Minibinder design against the ferritin-like protein YciE

The target is the ferritin-like metal-binding protein YciE from Chitinophagaceae.

Target sequence: MATRTQTKSKTSTQSRSTGRSAAGNKSVTGSRTAPKSSSSSRSKSNKGQNEDMPNSKFHELFVDQLKDIYWAEKNLVKALGKMQKAATSEELAEAIATHQEQTRGQVERLEQVFESIGQTAKAKKCPAMEGLIAEGQEVIEDTEEDSAVRDAGLIICCQKIEHYEIASYGSLRTLAGKMGHEEAVQLLEQTLNEEKETDVLLTQLAESSVNEEAAAE

Starting binder sequence: QRKMSVEQRQIRIIRRMLKKPLSKEQAERLKKLIERLIKQARDDGDDEDVRELIELLEEIIKKLQ

A model of the two together, with the target as the first chain:
Amino acid sequence: MATRTQTKSKTSTQSRSTGRSAAGNKSVTGSRTAPKSSSSSRSKSNKGQNEDMPNSKFHELFVDQLKDIYWAEKNLVKALGKMQKAATSEELAEAIATHQEQTRGQVERLEQVFESIGQTAKAKKCPAMEGLIAEGQEVIEDTEEDSAVRDAGLIICCQKIEHYEIASYGSLRTLAGKMGHEEAVQLLEQTLNEEKETDVLLTQLAESSVNEEAAAE
Amino acid sequence: QRKMSVEQRQIRIIRRMLKKPLSKEQAERLKKLIERLIKQARDDGDDEDVRELIELLEEIIKKLQ
């Protein structure tokens, strides 16, 4: 029994080669989510030999990405306050303020996610969200106060942020599911759906402004 | 004064959007959003939000006729 099982430890060589191809280190240049690590989960090189193997590397990635989005959400709350004050359209300002309050709830929901997996809620700087927030500040600096152009720029920035969040929460939900963190899956999916809804509202605002101008012709 | 919930603010925003002229594509998009929000409100047990959202759904359906 043991000697043939040790012959199957050559299978760990197969796992090593799969691990090498799945090493997200090479994809680090432009992406923090490491999408290739999720594709390597399909290979699941641990066929039958890793039933006791802790998911420590997936766990580390998952927790690291949770810390990243936690920082992102906390800083987005502040940025949305500034964007709301800069918005000229009452409809846009109200939509931004509404989403700001929703985002505060999403920060709290992330804390529930951390608790559900036995981890301390801790923020890790998110360079992607930092850059998106900086673009929003640039729109404000580069446009006139009380202008429709500023409002259009703010909608663009908010939609970019929403799509970043949709990608991030979709990825986090997938990782949580692979690790069997069912409560985290439910919490992350709730936020994912909320971000998709906000994206729809922002699209509607953008198109309504264009239609209103066209109708005035 | 008591602060409106996020859901009640969303309902107010959608109601204001329905007061404006909408293309068929815009109305279809809002209809789908309202339908999702109804499901969400039912799942949450918020019967008042369900009722308000159904009223918005009926209004958007009339706009599509």

All structures and binding effects here are model predictions, and experiments might show something different.

The Arg9Tyr variant is assessed first, and its predicted binding is weaker than that of its parent, the starting design. Arg9, on the binder's first helix, rests against target Thr98. Tyrosine keeps that contact and adds target Glu94, but it gives up a positive charge beside an acidic surface, which may matter more than the added packing. Arg9 stays.

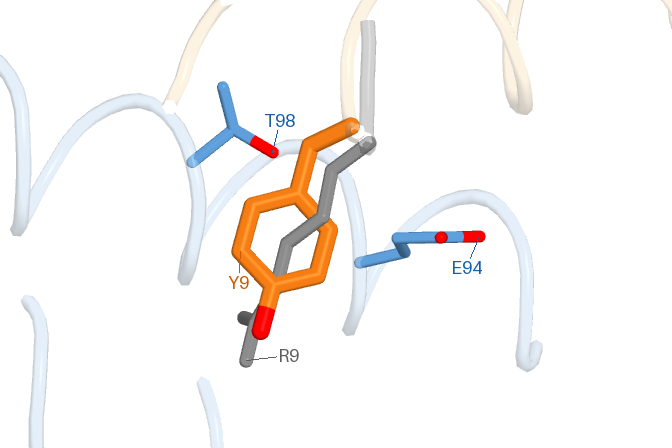
Arg9Tyr near target Glu94 and Thr98, with the parent laid onto the new pose, the old side chain in gray, the new one in orange and target residues in blue. In every panel, a dashed line is a polar contact in that particular model; the description keeps to bonds found in a majority of the models.

The binder with Lys3His is a predicted hit comparable to the parent. Lys3 lies in a loop with no steady hold on the target, whereas histidine forms a hydrogen bond to target Glu101. An exposed bond like this competes with water and may be worth little, and the mutation is not kept.

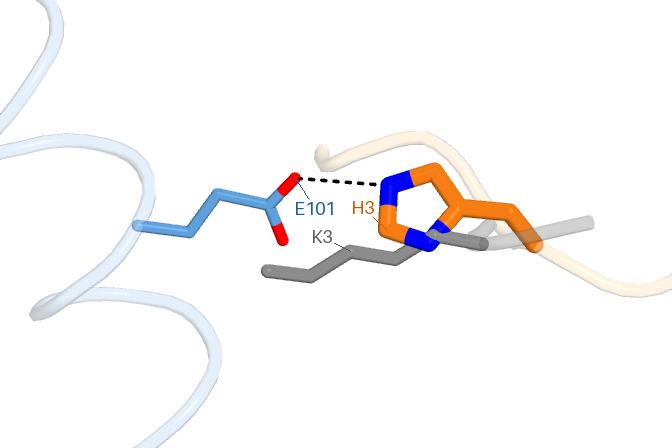
Lys3His beside target Glu101.

The Leu30Phe variant is expected to bind about as strongly as the parent. At this position on the binder's second helix, both side chains lie against target Gln204, and the backbone hydrogen bond from binder Gln26 to that residue disappears. The ring finds no new partner, and the parent is unchanged.

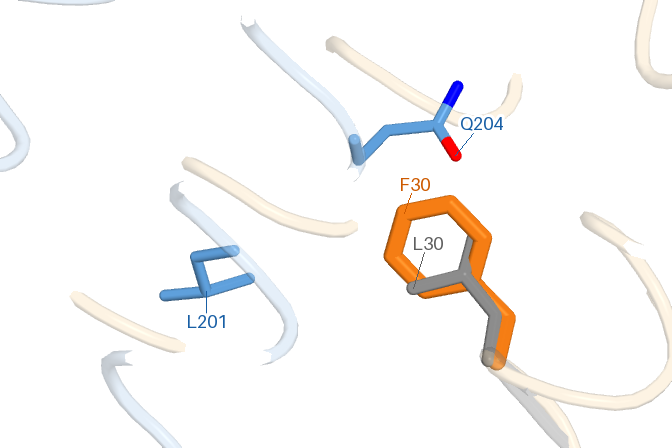
Leu30Phe with target Leu201 and Gln204, the parent overlaid on the new pose.

If Leu30Met is made, the binder is predicted to bind the target better. Methionine also meets target Gln204, and binder Gln26 loses the same hydrogen bond, so the contacts do not explain the gain. A flexible, unbranched chain may simply fit better than leucine or phenylalanine. This variant becomes the parent.

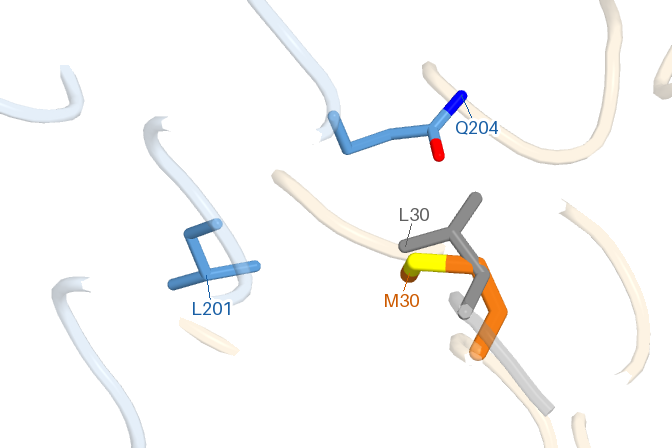
Leu30Met with target Leu201 and Gln204.

The bottom line on Arg36Leu is poorer predicted binding. Arg36, on the binder's second helix, leans on target Glu197, which leucine hardly reaches. The binder shifts, and target Leu201 gains contact with binder Ile13 while losing binder Leu33. A greasy side chain is plausibly a poor neighbor for the glutamate, and Arg36 is retained.

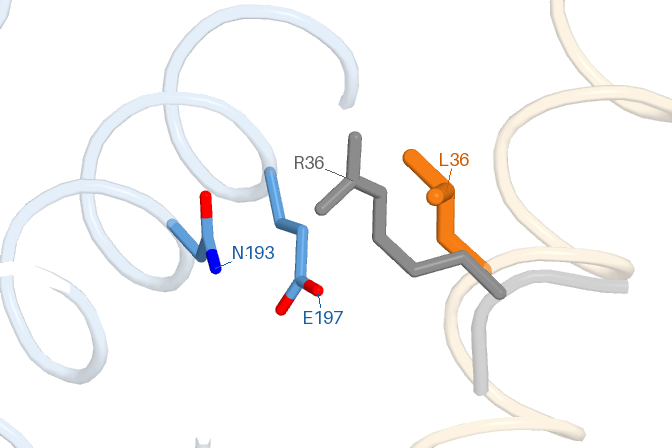
Arg36Leu near target Asn193 and Glu197.

For the Ile14Tyr variant, modelled binding is far weaker than the parent's. Ile14, on the binder's first helix, only grazes target Leu201, while tyrosine presses against it. Elsewhere, binder Gln26 gains a hydrogen bond to the backbone of target Glu207, and binder Arg36 gains contact with target Asn193 and a salt bridge to Glu197. However, binder Arg12 loses its salt bridge to target Glu94, and binder Leu33 leaves Leu201. The bulky ring seems to rearrange the interface at a net cost, and it is dropped.

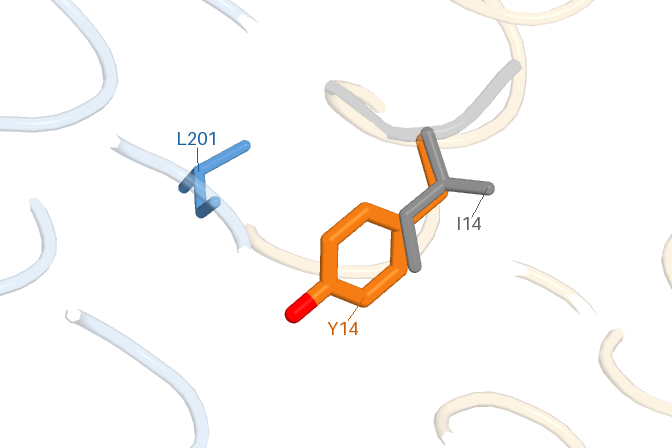
Ile14Tyr beside target Leu201.

The binder with Arg29Tyr is a much weaker predicted hit than the parent. From the binder's second helix, Arg29 lies along target Val200, hydrogen bonds to Gln204 and forms a salt bridge with Glu207. With tyrosine, the binder cannot be placed reliably, so there are no new contacts to interpret. Arginine's combination of reach and charge appears important, and it stays.

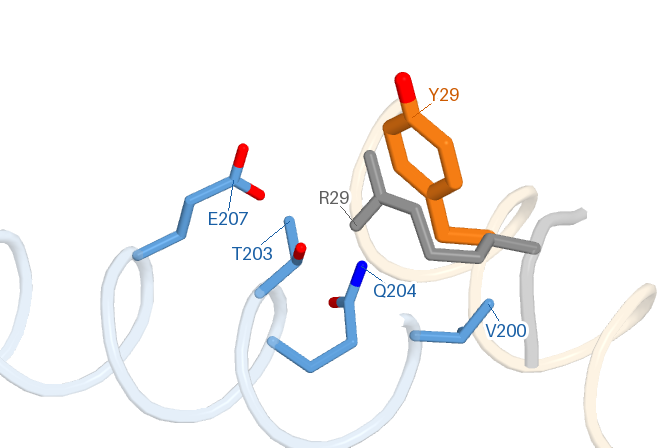
Arg29Tyr with target Val200, Thr203, Gln204 and Glu207.

The Ile13Leu variant is predicted to bind more strongly. On the binder's first helix, isoleucine contacts target Glu94 and Ala95, whereas leucine contacts Glu91, Ala95 and Leu201. Moving the branch point outward seems to let one side chain span both target helices, and leucine is also generally the better helix former. The mutation joins Leu30Met in the parent.

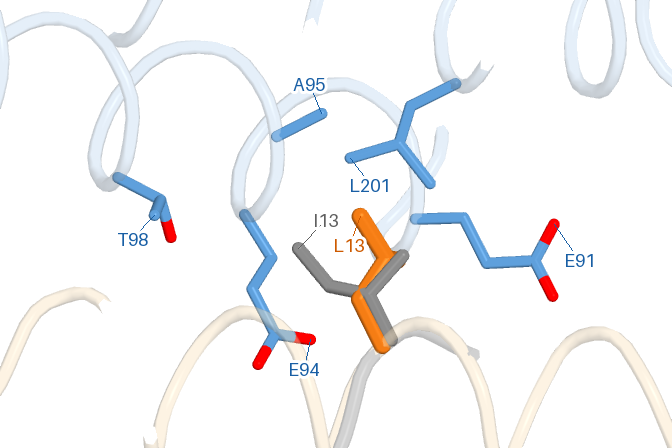
Ile13Leu among target Glu91, Glu94, Ala95, Thr98 and Leu201.

If Val6Pro is made, the binder is expected to bind worse. Both residues sit against target Glu101 and Gln102 from early in the binder's first helix. Binder Gln10 gains contact with target Leu201, but binder Glu7 comes close to the like-charged target Glu194, and binder Arg12 loses its salt bridge to target Glu94. Proline's constrained backbone may change how the helix sits. Val6 remains.

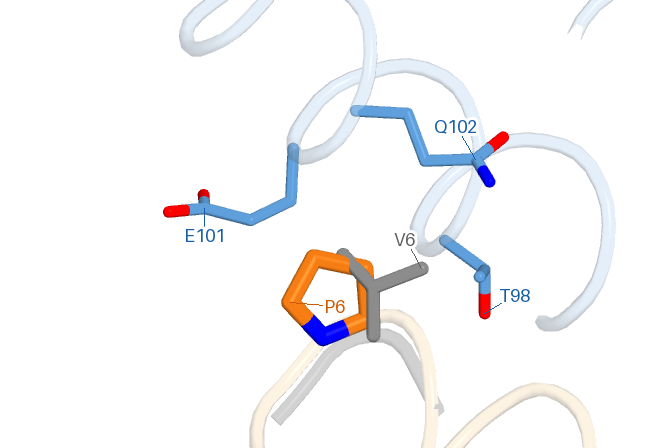
Val6Pro with target Thr98, Glu101 and Gln102.

The verdict on Arg29Glu is far poorer computed binding. Arginine's packing against target Val200 and Thr203, hydrogen bond to Gln204 and salt bridge to Glu207 give way to faint contact with Val200 and Gln204. Binder Met17 also parts from target Leu201. Charge reversal near Glu207 probably hurts, though the result with neutral tyrosine suggests that losing arginine is costly in itself. The parent stands.

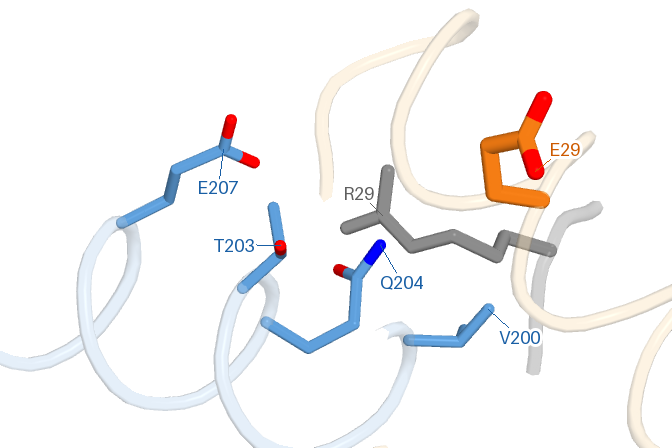
Arg29Glu with target Val200, Thr203, Gln204 and Glu207.

Next is the Leu37His variant, whose predicted binding is much weaker than the parent's. Leu37, on the binder's second helix, rests on target Glu197, and histidine only brushes it. A rigid, mostly uncharged ring may give up packing without offering anything to the acid, although this small change hardly explains so large a loss. The variant is set aside.

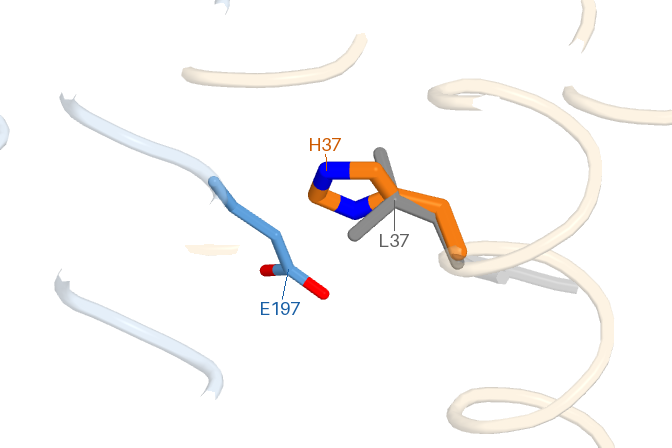
Leu37His beside target Glu197.

The binder with Val6His is modelled as a far weaker hit than the parent. Histidine keeps valine's contacts with target Glu101 and Gln102 and even adds a hydrogen bond to Gln102, so the contacts leave the drop unexplained. Taken with proline, it suggests a preference for a compact residue with an ordinary backbone. Valine is kept.

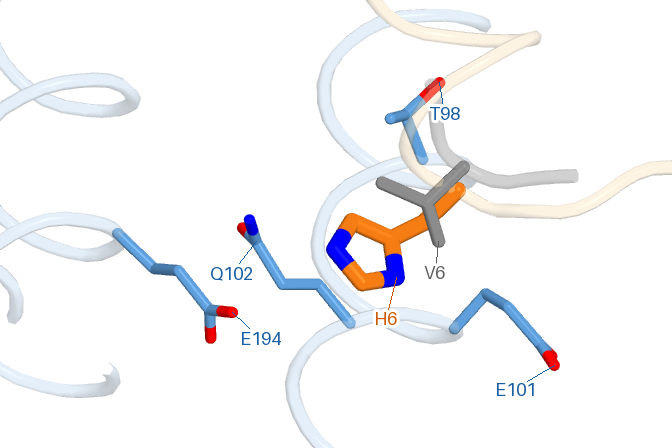
Val6His with target Thr98, Glu101, Gln102 and Glu194.

The Arg36Asn variant is predicted to bind about as strongly as the parent. Like leucine earlier, asparagine nearly loses touch with target Glu197, yet here there is no clear penalty. Polarity may therefore matter more than charge at this position, though the two mutations are made in different parents. Arg36 carries on.

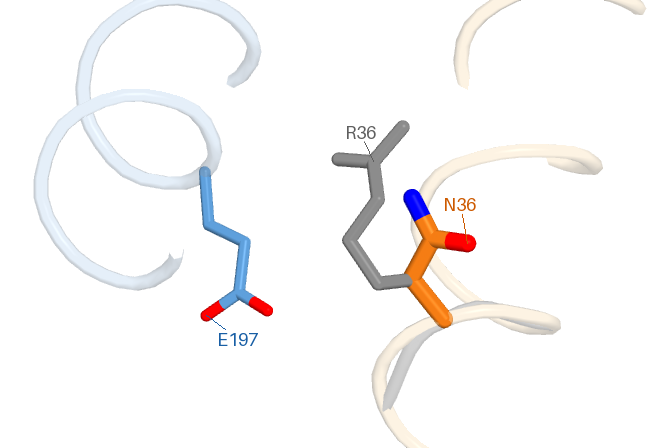
Arg36Asn beside target Glu197, the parent overlaid on the new pose.

If Arg9Thr is made, the binder is computed to bind worse. Threonine keeps the contact with target Thr98 and adds Glu94, while binder Lys20 gains a salt bridge to target Glu212. A small and a large neutral replacement have now both fallen short, which points to arginine's charge or flexible reach. The mutation is discarded.

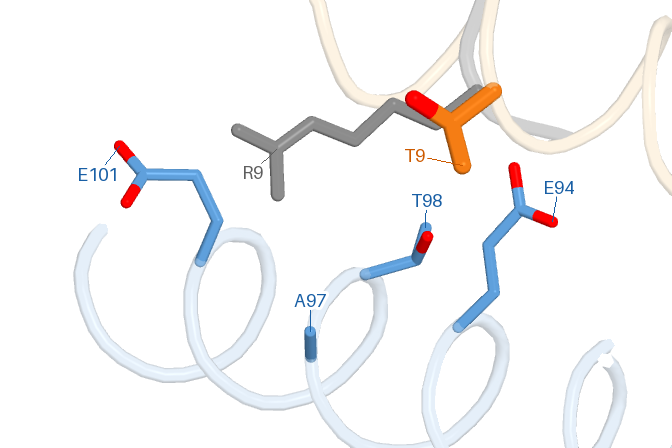
Arg9Thr with target Glu94, Ala97, Thr98 and Glu101, the parent overlaid on the new pose.

The bottom line on Gln10Leu is poorer predicted binding. Gln10, on the binder's first helix, lightly touches target Thr98, Gln102 and Glu197, while leucine settles against Thr98 alone. These polar surroundings may suit an amide better than a hydrocarbon, even one that packs more closely. Gln10 stays.

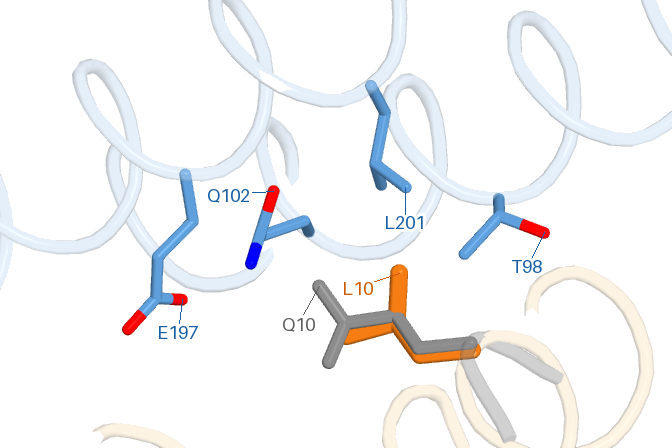
Gln10Leu among target Thr98, Gln102, Glu197 and Leu201.

For the Leu37Lys variant, predicted binding is stronger than the parent's. Lysine preserves leucine's packing against target Glu197 and adds a salt bridge to it. Binder Arg9 also gains a hydrogen bond to target Thr98, and binder Ile14 closes onto target Leu201. A long aliphatic chain with a charged tip plausibly supplies what histidine could not, and the mutation is kept.

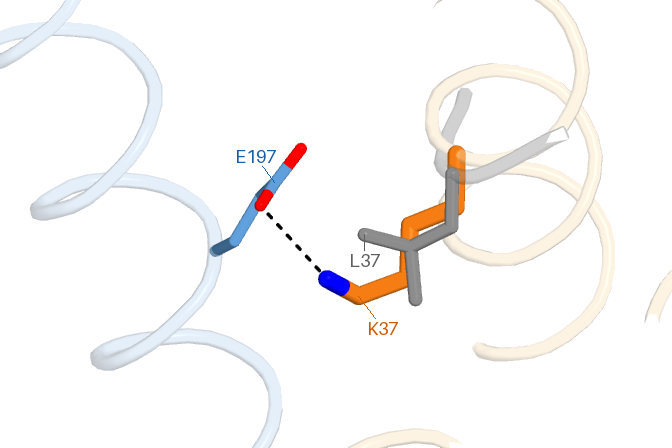
Leu37Lys beside target Glu197.

The best design overall is Ile13Leu/Leu30Met/Leu37Lys. It is predicted to bind far better than the starting design, and its interface is modelled with confidence.

Final binder sequence: QRKMSVEQRQIRLIRRMLKKPLSKEQAERMKKLIERKIKQARDDGDDEDVRELIELLEEIIKKLQ

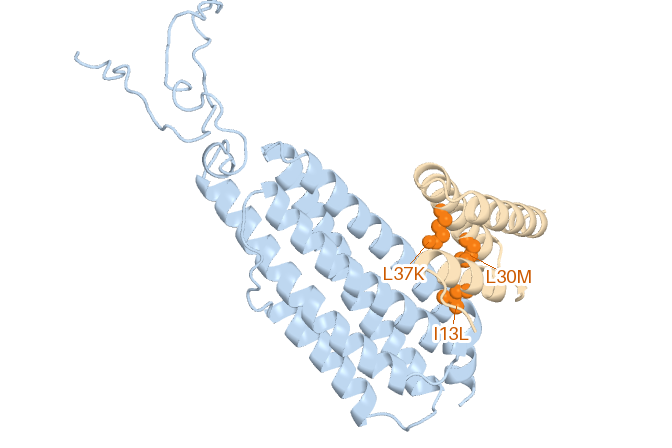
The final complex, with the target in pale blue, the binder in pale orange and the side chains changed by Ile13Leu/Leu30Met/Leu37Lys as orange spheres.

The predictions favor a binder that covers a small hydrophobic patch on this target with aliphatic side chains and meets the surrounding glutamates with positive charges. In the center, binder Leu13 covers target Ala95, binder Ile14, Met17 and Leu33 gather around target Leu201, and flexible binder Met30 lies against target Gln204. Around them, binder Arg29 pairs with target Glu207 and tolerates neither replacement tried. Binder Lys37 and the more negotiable Arg36 pair with target Glu197, binder Arg9 with target Glu94, and binder Lys20 with target Glu91.

The predictions also favor compact valine at binder position 6 and polar glutamine at 10. They argue against rings at binder positions 6, 9, 14, 29 and 37, leucine at 10 or 36, and giving up arginine at 9 or 29. An extra contact or hydrogen bond is not enough by itself to improve predicted binding.